How a nanobody settles onto a YcnI-like domain, one mutation at a time

The target is a YcnI-like domain-containing protein from Betaproteobacteria, and the sequence used here may be only one domain of it. The binder is a nanobody, a single antibody domain that reaches its target through three loops, CDR1, CDR2 and CDR3. Every structure and every outcome below is computed; nobody has measured whether any of these designs binds. Residues are numbered straight along each chain, so the nanobody numbers don't follow an antibody scheme.

Target sequence: MIRSAVVLALLAGSAQAHVMLQQKYAPAGSDYKAVFQVAHGCDGAATTGLRVIVPAGVTMAKPAARAGWKLDIETAADQRVTAVRWHGGTLPDTQFDEFAMLLSLPAEAGKLYFKVEQWCGKRKIGWTGIPVAGQAEPEHPAPVLELAPAAGSGHHHH

Starting nanobody: QVQLVESGGGLVQPGGSLRLSCAASGFTFKPNSMGWYRQAPGKQRELVARFNFGGSTNYADSVKGRFTISGDNAKNTVYLQMNSLKPEDTAVYYCNAEVALGDDGGYLISYWGQGTQVTVSS

Structure prediction before any mutation:
Amino acid sequence: MIRSAVVLALLAGSAQAHVMLQQKYAPAGSDYKAVFQVAHGCDGAATTGLRVIVPAGVTMAKPAARAGWKLDIETAADQRVTAVRWHGGTLPDTQFDEFAMLLSLPAEAGKLYFKVEQWCGKRKIGWTGIPVAGQAEPEHPAPVLELAPAAGSGHHHH
Amino acid sequence: QVQLVESGGGLVQPGGSLRLSCAASGFTFKPNSMGWYRQAPGKQRELVARFNFGGSTNYADSVKGRFTISGDNAKNTVYLQMNSLKPEDTAVYYCNAEVALGDDGGYLISYWGQGTQVTVSS
Repeated sequence: MIRSAVVLALLAGSAQAHVMLQQKYAPAGSDYKAVFQVAHGCDGAATTGLRVIVPAGVTMAKPAARAGWKLDIETAADQRVTAVRWHGGTLPDTQFDEFAMLLSLPAEAGKLYFKVEQWCGKRKIGWTGIPVAGQAEPEHPAPVLELAPAAGSGHHHH
Repeated sequence: QVQLVESGGGLVQPGGSLRLSCAASGFTFKPNSMGWYRQAPGKQRELVARFNFGGSTNYADSVKGRFTISGDNAKNTVYLQMNSLKPEDTAVYYCNAEVALGDDGGYLISYWGQGTQVTVSS
């Protein structure tokens, strides 16, 4: 009876588990430091890998090195970085950490969705949902960066 | 370059009908979706209806049953049929197109038209 009440409180108190960008806005065409924040594991299990898919239009992506983690950089035939994977480390569920990369952002205003695969051992959570206007928010949304029009674009003639 | 050209706005009495059109040109890639947003004076721009070229449509609750969005894939054009118009529908209506780039669709570029005025008044 007493332990059942504690279990109910834990279930009712679920926290935000999303992988998120620290800074959600940047000018199009700028250089940007993406900081992916991981505040939870997978149902209490430690995070052991994070793979970030780099959207099209990003022309340079350079991931930060991290002690205790191995780093894989995936590239297309034209040498564009298409994904970055930190793995072989351990981030306990009770701790917070950040995974960063330097990006050269695309020139057109819009949105960049960074699909993220979070690994806890062999278990994976895909933070890959892209919202559709007028529909319910995805259960596991992809981190999003909003690209503002570049500075000095107030004059469009001539 | 990319252009979105709205037409079909105007002045109409309550209960009347209008049909908005938005023609898209200059795209290297076909838009994934197109839609209509509206903005009344002093209010934020809000979704009215969205047509996804994959086959789904979405409507704001305030217009369901009265407005119908449709698309012509061959012409890169979307239409908004507005029936049973109310004074509350008075706004500037903006066409929007989204192009999703990359294998995963992770880079969404938005384009906006200049807007067309719809006024519903006696």

The starting design leans mostly on CDR3. In the model, the backbones of its G106 and L108 hydrogen-bond to the backbones of the target's Y113 and K111, so this stretch of the loop runs along a target strand. Between them, Y107 lays its ring on the target's A56, G57, P106 and L112, and its side chain also hydrogen-bonds to the backbone of E108. L108 packs on Y113, I109 packs on E108, and D104 meets K115 through both a backbone hydrogen bond and packing. CDR2 adds one clear contact, from the N58 side chain to the backbone of the target's A133. Each step below changes the running best, which at first is this starting design.

The first step is I109Y, near the far end of the CDR3 contact stretch. If I109Y goes ahead, the running best is predicted to be by far the better binder of the target. Isoleucine packs on the target's E108, while the tyrosine only grazes A109 and G110. The likely reason is size: a large ring doesn't seem to settle where a compact greasy side chain does. The starting design stays as the running best.

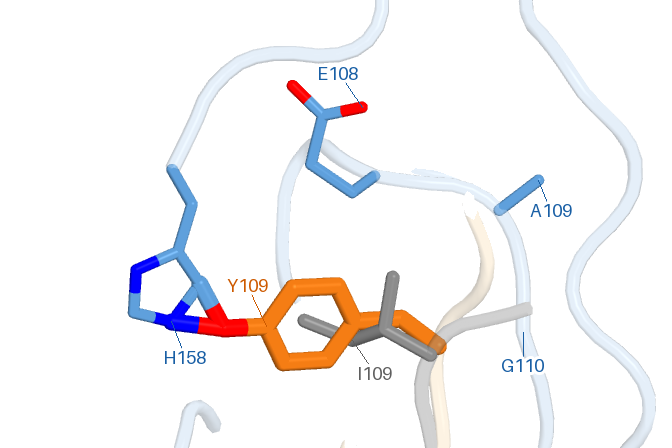
Close-up of I109Y with the target's E108, A109, G110 and H158; the old side chain is gray, the new one orange and the target's residues blue. Only one of the repeated predictions is pictured each time, with dashes for its possible hydrogen bonds; some don't hold up in repeat predictions, and the text doesn't count them.

The next step pairs N58Q in CDR2 with I109N in CDR3. The predicted effect of N58Q and I109N on binding, judged against the running best, is a large reduction. Asparagine 58 had a side-chain hydrogen bond to the backbone of A133, and I109 had its packing on E108. Neither replacement finds a dependable position on the target in the model. Glutamine keeps the same amide group on a longer, more flexible arm, which may be harder to hold in place, but the two mutations came together and the loss can't be divided between them. The running best is unchanged.

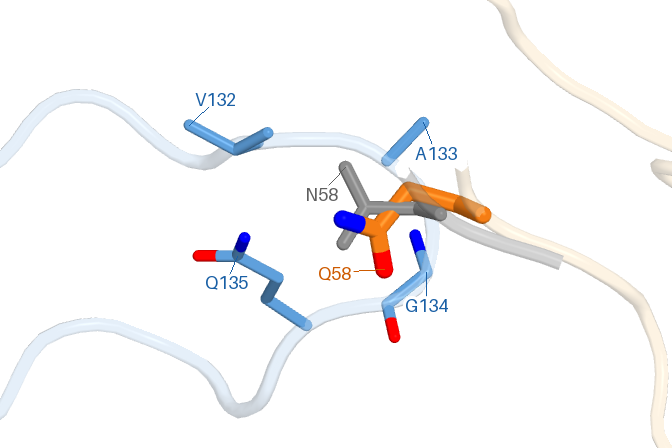
Close-up of N58Q with the target's V132, A133, G134 and Q135.

Y107I changes the tyrosine at the middle of the CDR3 contact. If Y107I is engineered into this binder, the target is expected to find it a much looser partner. The tyrosine covers A56, G57, P106 and L112 and hydrogen-bonds to the backbone of E108; the isoleucine has no settled place there. Isoleucine is greasy, but it has neither the flat ring nor the hydroxyl group, so it can't replace both kinds of contact. The mutation is dropped.

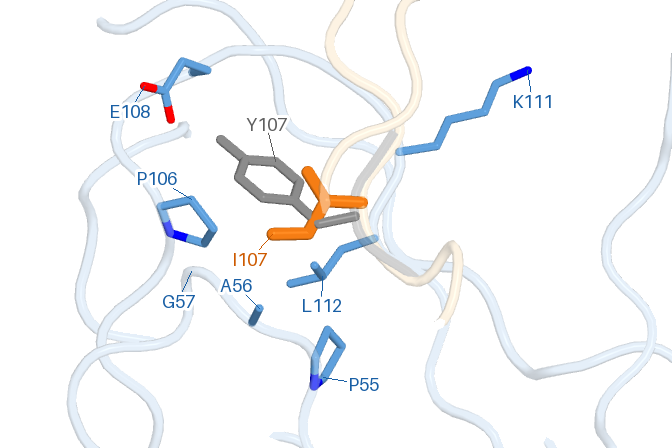
Close-up of Y107I with the target's P55, A56, G57, P106, E108, K111 and L112.

Let's talk about G106V and S110D, two CDR3 mutations made together. They are predicted to hurt binding to the target, plainly though not drastically. V106 keeps the backbone pairing with Y113 and adds packing on P55 and K115. D110, like the serine before it, just brushes the target, now at A109 alone. Meanwhile D104 loses both its contacts with K115. One possible reason is that D110 puts a negative charge beside a stretch of target that already carries the acidic E108, but the pair leaves valine's own share unknown. The starting design remains the running best.

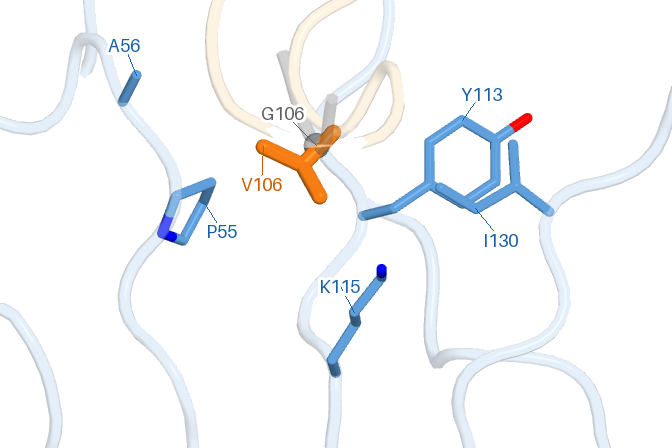
Close-up of G106V with the target's P55, A56, Y113, K115 and I130.

Now N52T in CDR2 comes together with Y107N in CDR3. In this model, N52T and Y107N appear to leave the binder far worse at binding the target. N52 had only a faint touch on V132, so there was little to lose there, whereas Y107 had its broad packing and its bond to E108. Neither new side chain settles against the target. Asparagine is polar enough to hydrogen-bond but far too small to cover what the tyrosine ring covers, which probably matters more than the change at position 52, though this step doesn't separate them. Neither mutation is kept.

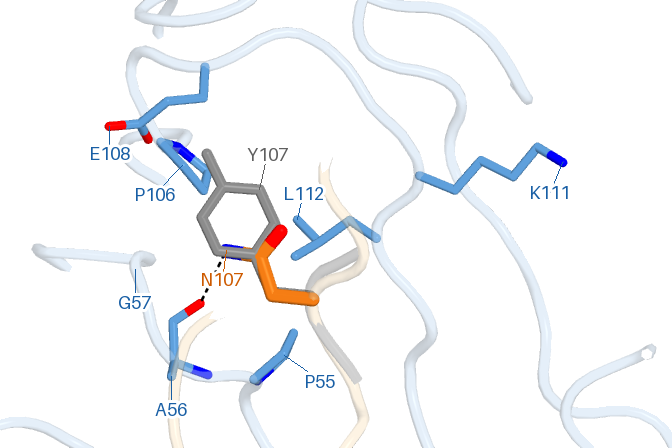
Close-up of Y107N with the target's P55, A56, G57, P106, E108, K111 and L112.

S56R is a change in CDR2, at the edge facing the target's Q135. In the S56R variant, the bond with the target is predicted to be about as strong as in the running best. The serine hardly reaches Q135, while the longer arginine packs on it, and W112 of the binder picks up packing on H157 in the target's histidine tail. Q135 carries no charge, so the arginine's positive charge has no opposite partner there, which may be why more contact brings no gain. The running best stays as it was.

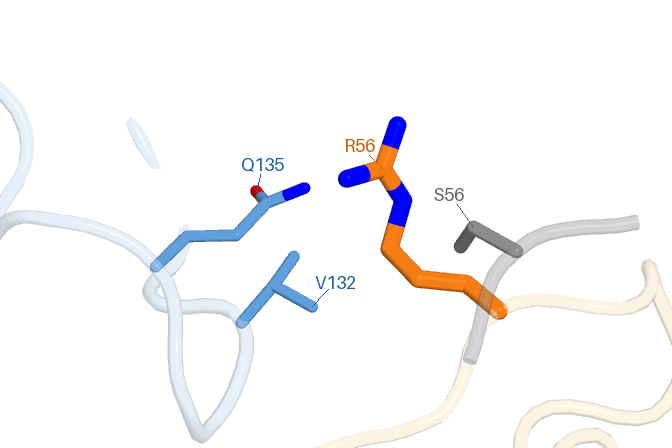
Close-up of S56R with the target's V132 and Q135.

The next step brings charge into CDR3 twice, with G105D and Y107R. If they go ahead, the running best is expected to be plainly the better binder. On paper the new contacts look rich: D105 forms a salt bridge with K115 and packs on I130, R107 forms one with E108, and the binder's E98 gains one with K111. L108 also packs on K111, while D104 stops packing on K115. What goes missing is the tyrosine's cover over A56 and G57. Perhaps the charge pairs don't repay the loss of an aromatic surface, though the two mutations are not tested apart. Both are set aside.

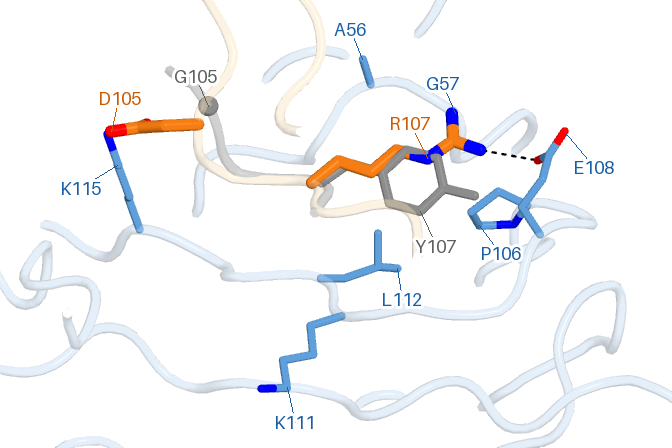
Close-up of Y107R and G105D with the target's A56, G57, P106, E108, K111, L112 and K115.

Y107V tries another greasy side chain at position 107. The predicted effect of Y107V on binding, judged against the running best, is a large reduction. As with isoleucine, the small branched side chain has no reliable position in the model, and the packing on A56, G57, P106 and L112 goes along with the bond to E108. Valine is smaller still and has no polar group, so the same inference holds: this site seems to need the reach and the hydroxyl of tyrosine. The starting design carries on.

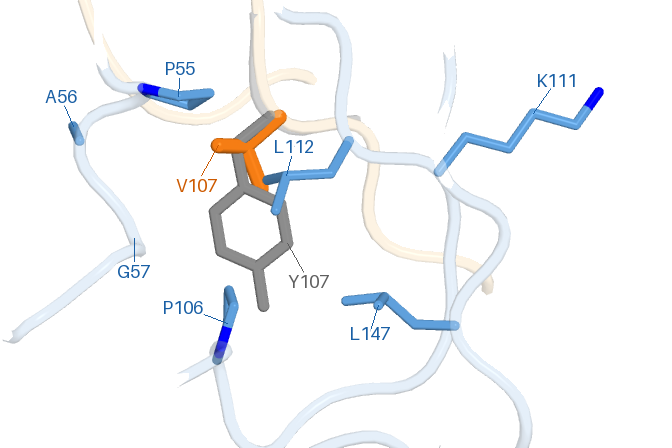
Close-up of Y107V with the target's P55, A56, G57, P106, K111, L112 and L147.

L108Y sits next door, where the loop backbone pairs with K111. If L108Y is engineered into this binder, the target is predicted to find it an essentially unchanged partner. Both side chains pack on Y113, and both leave the backbone pairing alone. Around them, E98 gains a salt bridge with K111, and D104 trades its packing on K115 for packing on P55 and a side-chain hydrogen bond to the backbone of A56. Leucine and tyrosine both offer a nonpolar surface to the aromatic Y113, which may be why they come out level. The leucine stays.

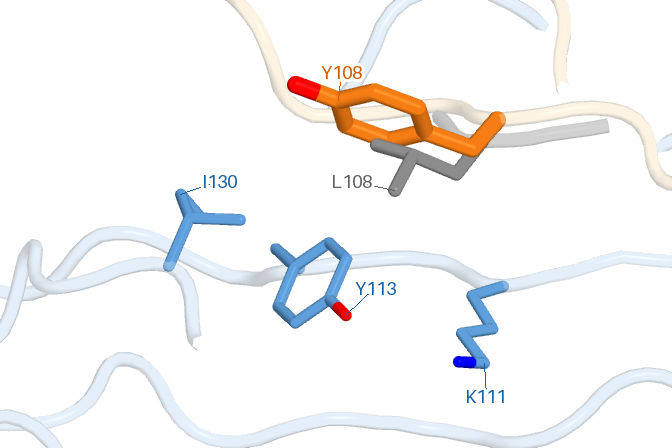
Close-up of L108Y with the target's K111, Y113 and I130.

Let's talk about G106A, which adds a single methyl group in the middle of CDR3. It is predicted to help binding to the target. The glycine offered only its backbone pairing with Y113; the alanine keeps that and packs on P55 and Y113 as well. E98 also gains a salt bridge with K111, while D104 stops packing on K115. The inference is that a small nonpolar group fills some space beside P55 and Y113 without disturbing the backbone bond. G106A is carried forward, and the design holding it is the new running best.

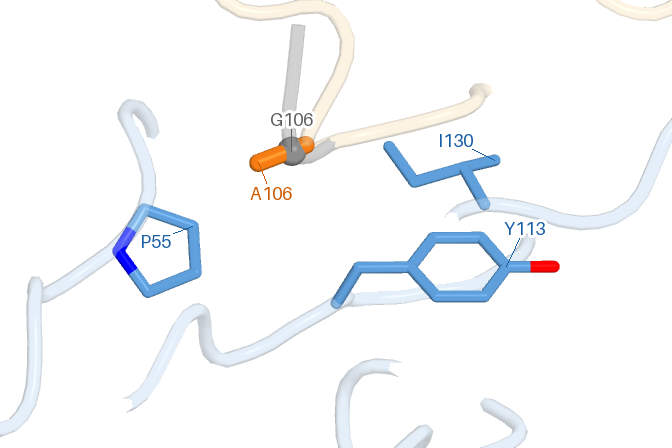
Close-up of G106A with the target's P55, Y113 and I130.

Next come F29K in CDR1 and L101Y at the start of CDR3. In this model, F29K and L101Y appear to leave the binder better at binding the target. Position 29 has no steady contact with the target before or after. L101 only skims A56, while Y101 packs on both A56 and G57. The contacts therefore point to the tyrosine, whose larger aromatic face can cover more of this small, flat patch, but F29K was never tried alone and its share is open. Both mutations are carried forward alongside G106A.

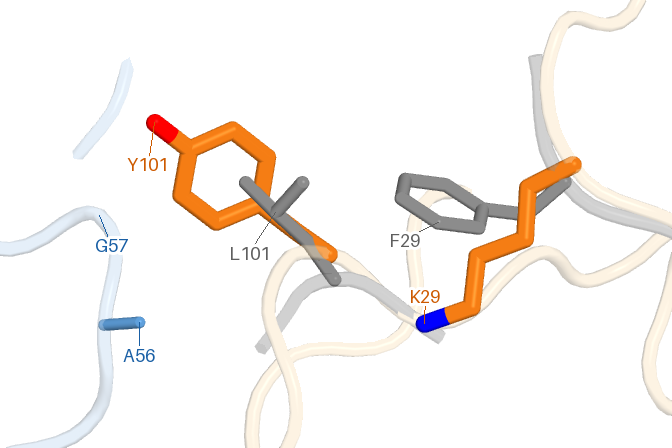
Close-up of L101Y and F29K with the target's A56 and G57.

The following step joins N58Y in CDR2 with G102L in CDR3. In the N58Y and G102L variant, the bond with the target is predicted to be stronger than in the running best. By now N58 packs on A133; Y58 packs on A133 and G134. At 102, a glycine without steady contact becomes a leucine that packs on A56. Some contacts go the other way: D104 loses its backbone bond to K115, A106 no longer packs on Y113, and S56 swaps its bond to the backbone of A133 for one to Q135. More nonpolar surface at two places is a fair explanation, with the credit shared. Both mutations join the running best.

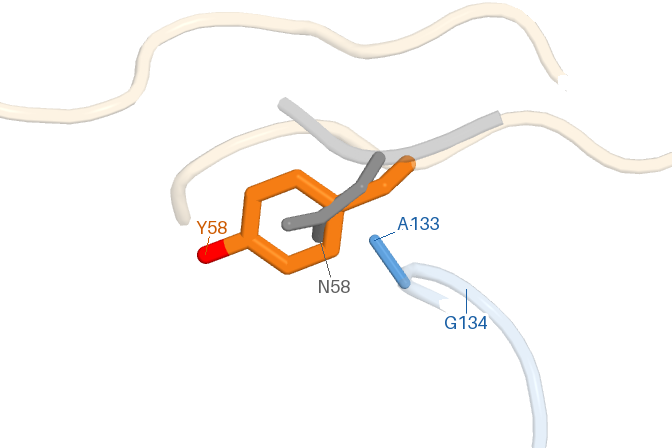
Close-up of N58Y with the target's A133 and G134.

P31I in CDR1 and G54D in CDR2 are tried together. If they go ahead, the running best is expected to be roughly matched as a binder of the target. Position 31 has no steady contact with the target in either form, and D54 does no more than brush Q135. D104 regains its backbone bond to K115, with no visible benefit. Mutations that hardly meet the target would be expected to change little. Neither is kept.

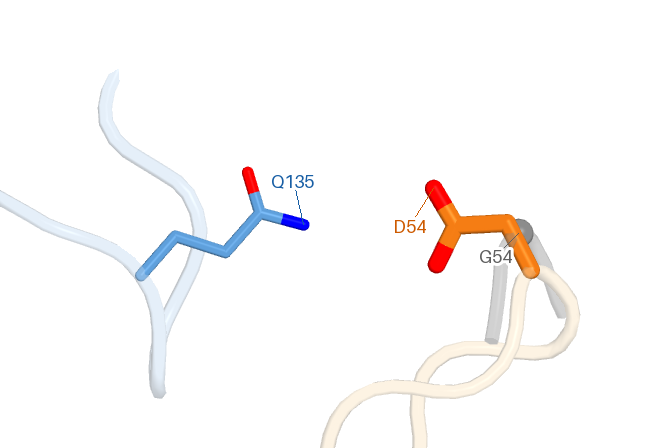
Close-up of G54D with the target's Q135.

P31I returns, this time with N32W, also in CDR1. The predicted effect of P31I and N32W on binding, judged against the running best, is close to neutral. Even the large tryptophan finds no steady contact, so its aromatic surface has nothing on the target to cover. Elsewhere S56 packs on Q135 and D104 regains its backbone bond to K115, while Y107 stops packing on L147. These small shifts seem to cancel out. The running best stays.

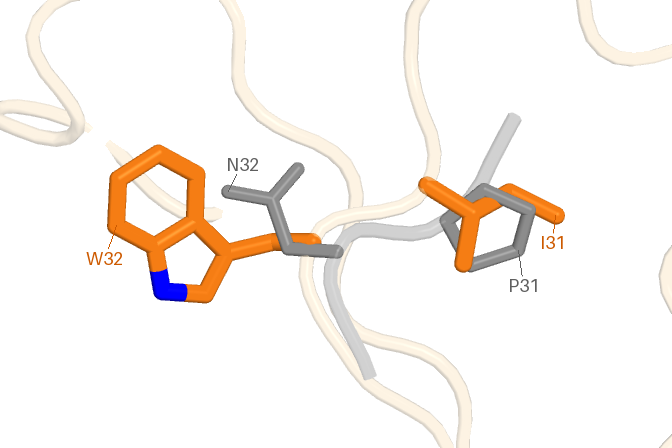
Close-up of N32W and P31I, with no target residue close enough to be drawn.

Y107R and L108D put opposite charges on neighboring CDR3 positions. If they are engineered into this binder, the target is predicted to find it a far looser partner. R107 does find polar partners, with a salt bridge to E108 and a side-chain hydrogen bond to the backbone of A56, and it still packs on P106 and L112. But the packing on G57 and L147 is gone. D108 keeps the backbone pairing with K111 and loses the leucine's packing on Y113. L102 and A106 also let go of A56 and P55, though D104 regains its backbone bond to K115. A charged aspartate is a poor substitute for a greasy side chain against an aromatic ring, which may be part of the cause; the step can't say how much belongs to each mutation. Both are dropped.

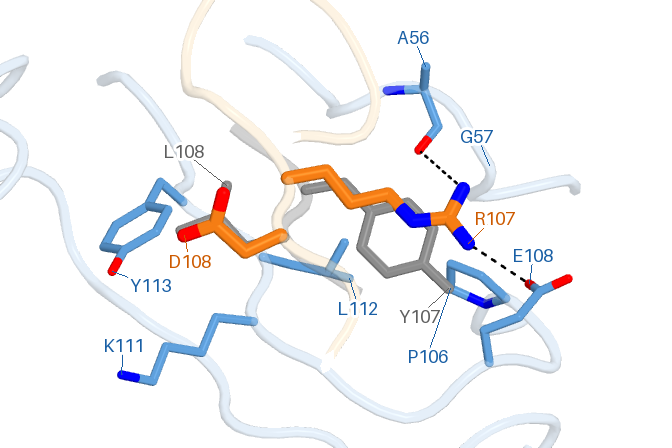
Close-up of Y107R and L108D with the target's A56, G57, P106, E108, K111, L112 and Y113.

Let's talk about A106V and S110D. Together they are predicted to hurt binding to the target badly. V106 packs on P55, Y113 and K115 and keeps its backbone pairing, so on contacts alone it looks no poorer than alanine. S110, however, had a backbone-to-backbone hydrogen bond with A109, and D110 only brushes that residue. In CDR2, R50 and N52 lose their contacts with A133, and S56 loses its bond to Q135. The added negative charge near the acidic E108 may again be unhelpful, but valine and aspartate have only been seen together, so neither can be blamed alone. Alanine and serine remain.

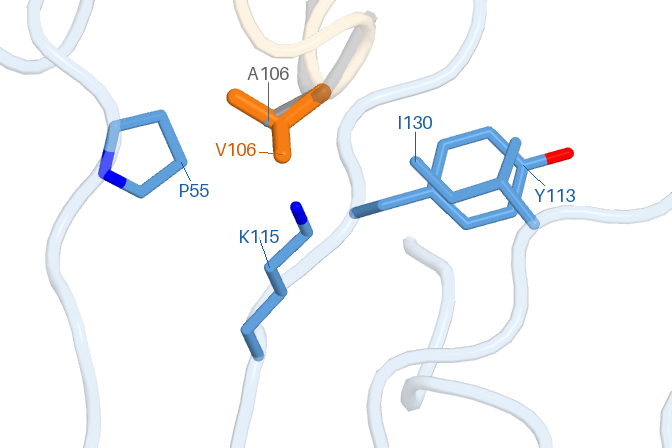
Close-up of A106V with the target's P55, Y113, K115 and I130.

P31I now appears by itself. In this model, P31I appears to leave the binder about as good at binding the target as before. The side chain has no steady contact in either form. D104 regains its backbone bond to K115 and Y107 loses its packing on L147, and neither shift moves the prediction noticeably. The simplest reading is that position 31 lies too far from the target to matter much. The proline stays.

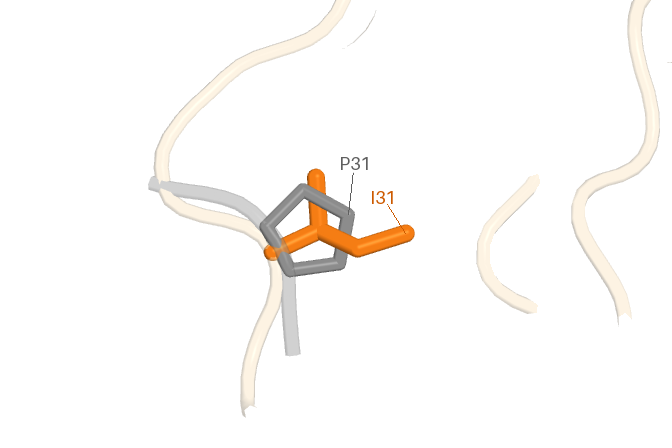
Close-up of P31I, with no target residue close enough to be drawn.

N52V in CDR2 is paired with Y107L in CDR3. In the N52V and Y107L variant, the bond with the target is predicted to be much weaker than in the running best. N52 had a side-chain hydrogen bond to the backbone of A133, which valine, having no polar group, can't make. L107 keeps only the packing on L112, losing G57, P106, L147 and the bond to E108, and Y101 lets go of A56. Leucine is greasy but has no ring and no hydroxyl, in line with the other replacements at 107, though the loss at 52 may add to the damage. Neither mutation is kept.

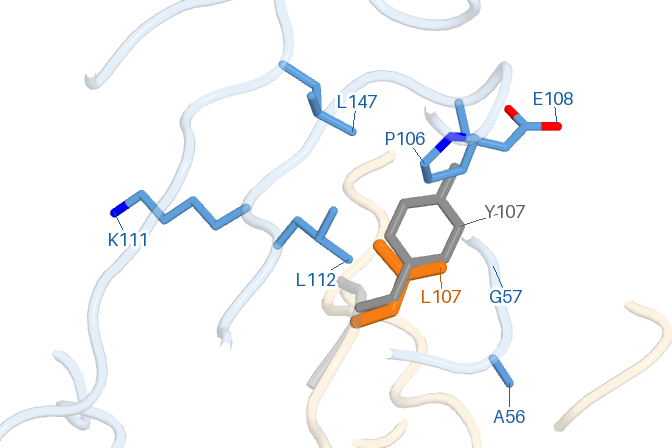
Close-up of Y107L with the target's A56, G57, P106, E108, K111, L112 and L147.

The overall best is therefore the design that carries G106A, F29K, L101Y, N58Y and G102L together. It is predicted to bind far better than the starting design, and the model places its interface with confidence.

Final nanobody: QVQLVESGGGLVQPGGSLRLSCAASGFTKKPNSMGWYRQAPGKQRELVARFNFGGSTYYADSVKGRFTISGDNAKNTVYLQMNSLKPEDTAVYYCNAEVAYLDDGAYLISYWGQGTQVTVSS

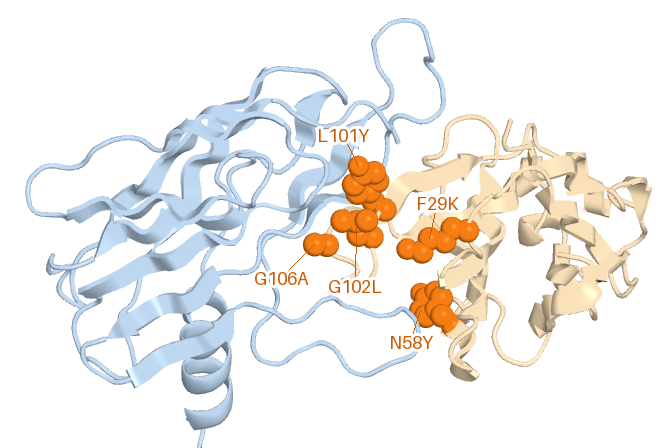
The whole final complex, with the target in pale blue, the binder in pale orange and the side chains that differ from the start as orange spheres.

What does this target want from a binder? The predictions favor a CDR3 that pairs its backbone with K111 and Y113 and keeps a tyrosine at 107. Every replacement tried there, whether greasy, polar or positively charged, came out worse, although only isoleucine and valine were tested alone. The site seems to want a broad ring over G57, P106, L112 and their neighbors, plus a polar group to reach the backbone of E108.

Around that tyrosine, the predictions favor modest nonpolar side chains. Alanine at 106 beats glycine on its own evidence. Leucine or tyrosine serves at 108 against Y113, while aspartate there appeared only in a losing pair. Isoleucine at 109 is worth keeping, since tyrosine alone does much worse and asparagine lost as part of a pair. Tyrosine at 101 and leucine at 102 give more cover near A56, and tyrosine at 58 does the same for A133 and G134, but each of these arrived with a partner mutation, so their separate worth is likely rather than shown. N52 is best left alone while its bond to A133 is there, with the caution that its replacements were tried only beside changes at 107.

The predictions advise against giving up the tyrosine at 107 for new salt bridges, and against aspartate at 110, which lost both times, each time with valine at 106. They also suggest little return from position 31, where isoleucine changes almost nothing, or from reaching further toward Q135 with arginine at 56. Extra contacts are no guarantee of a better prediction here; what seems to count is keeping the tyrosine and the backbone pairing in place and adding snug nonpolar cover around them.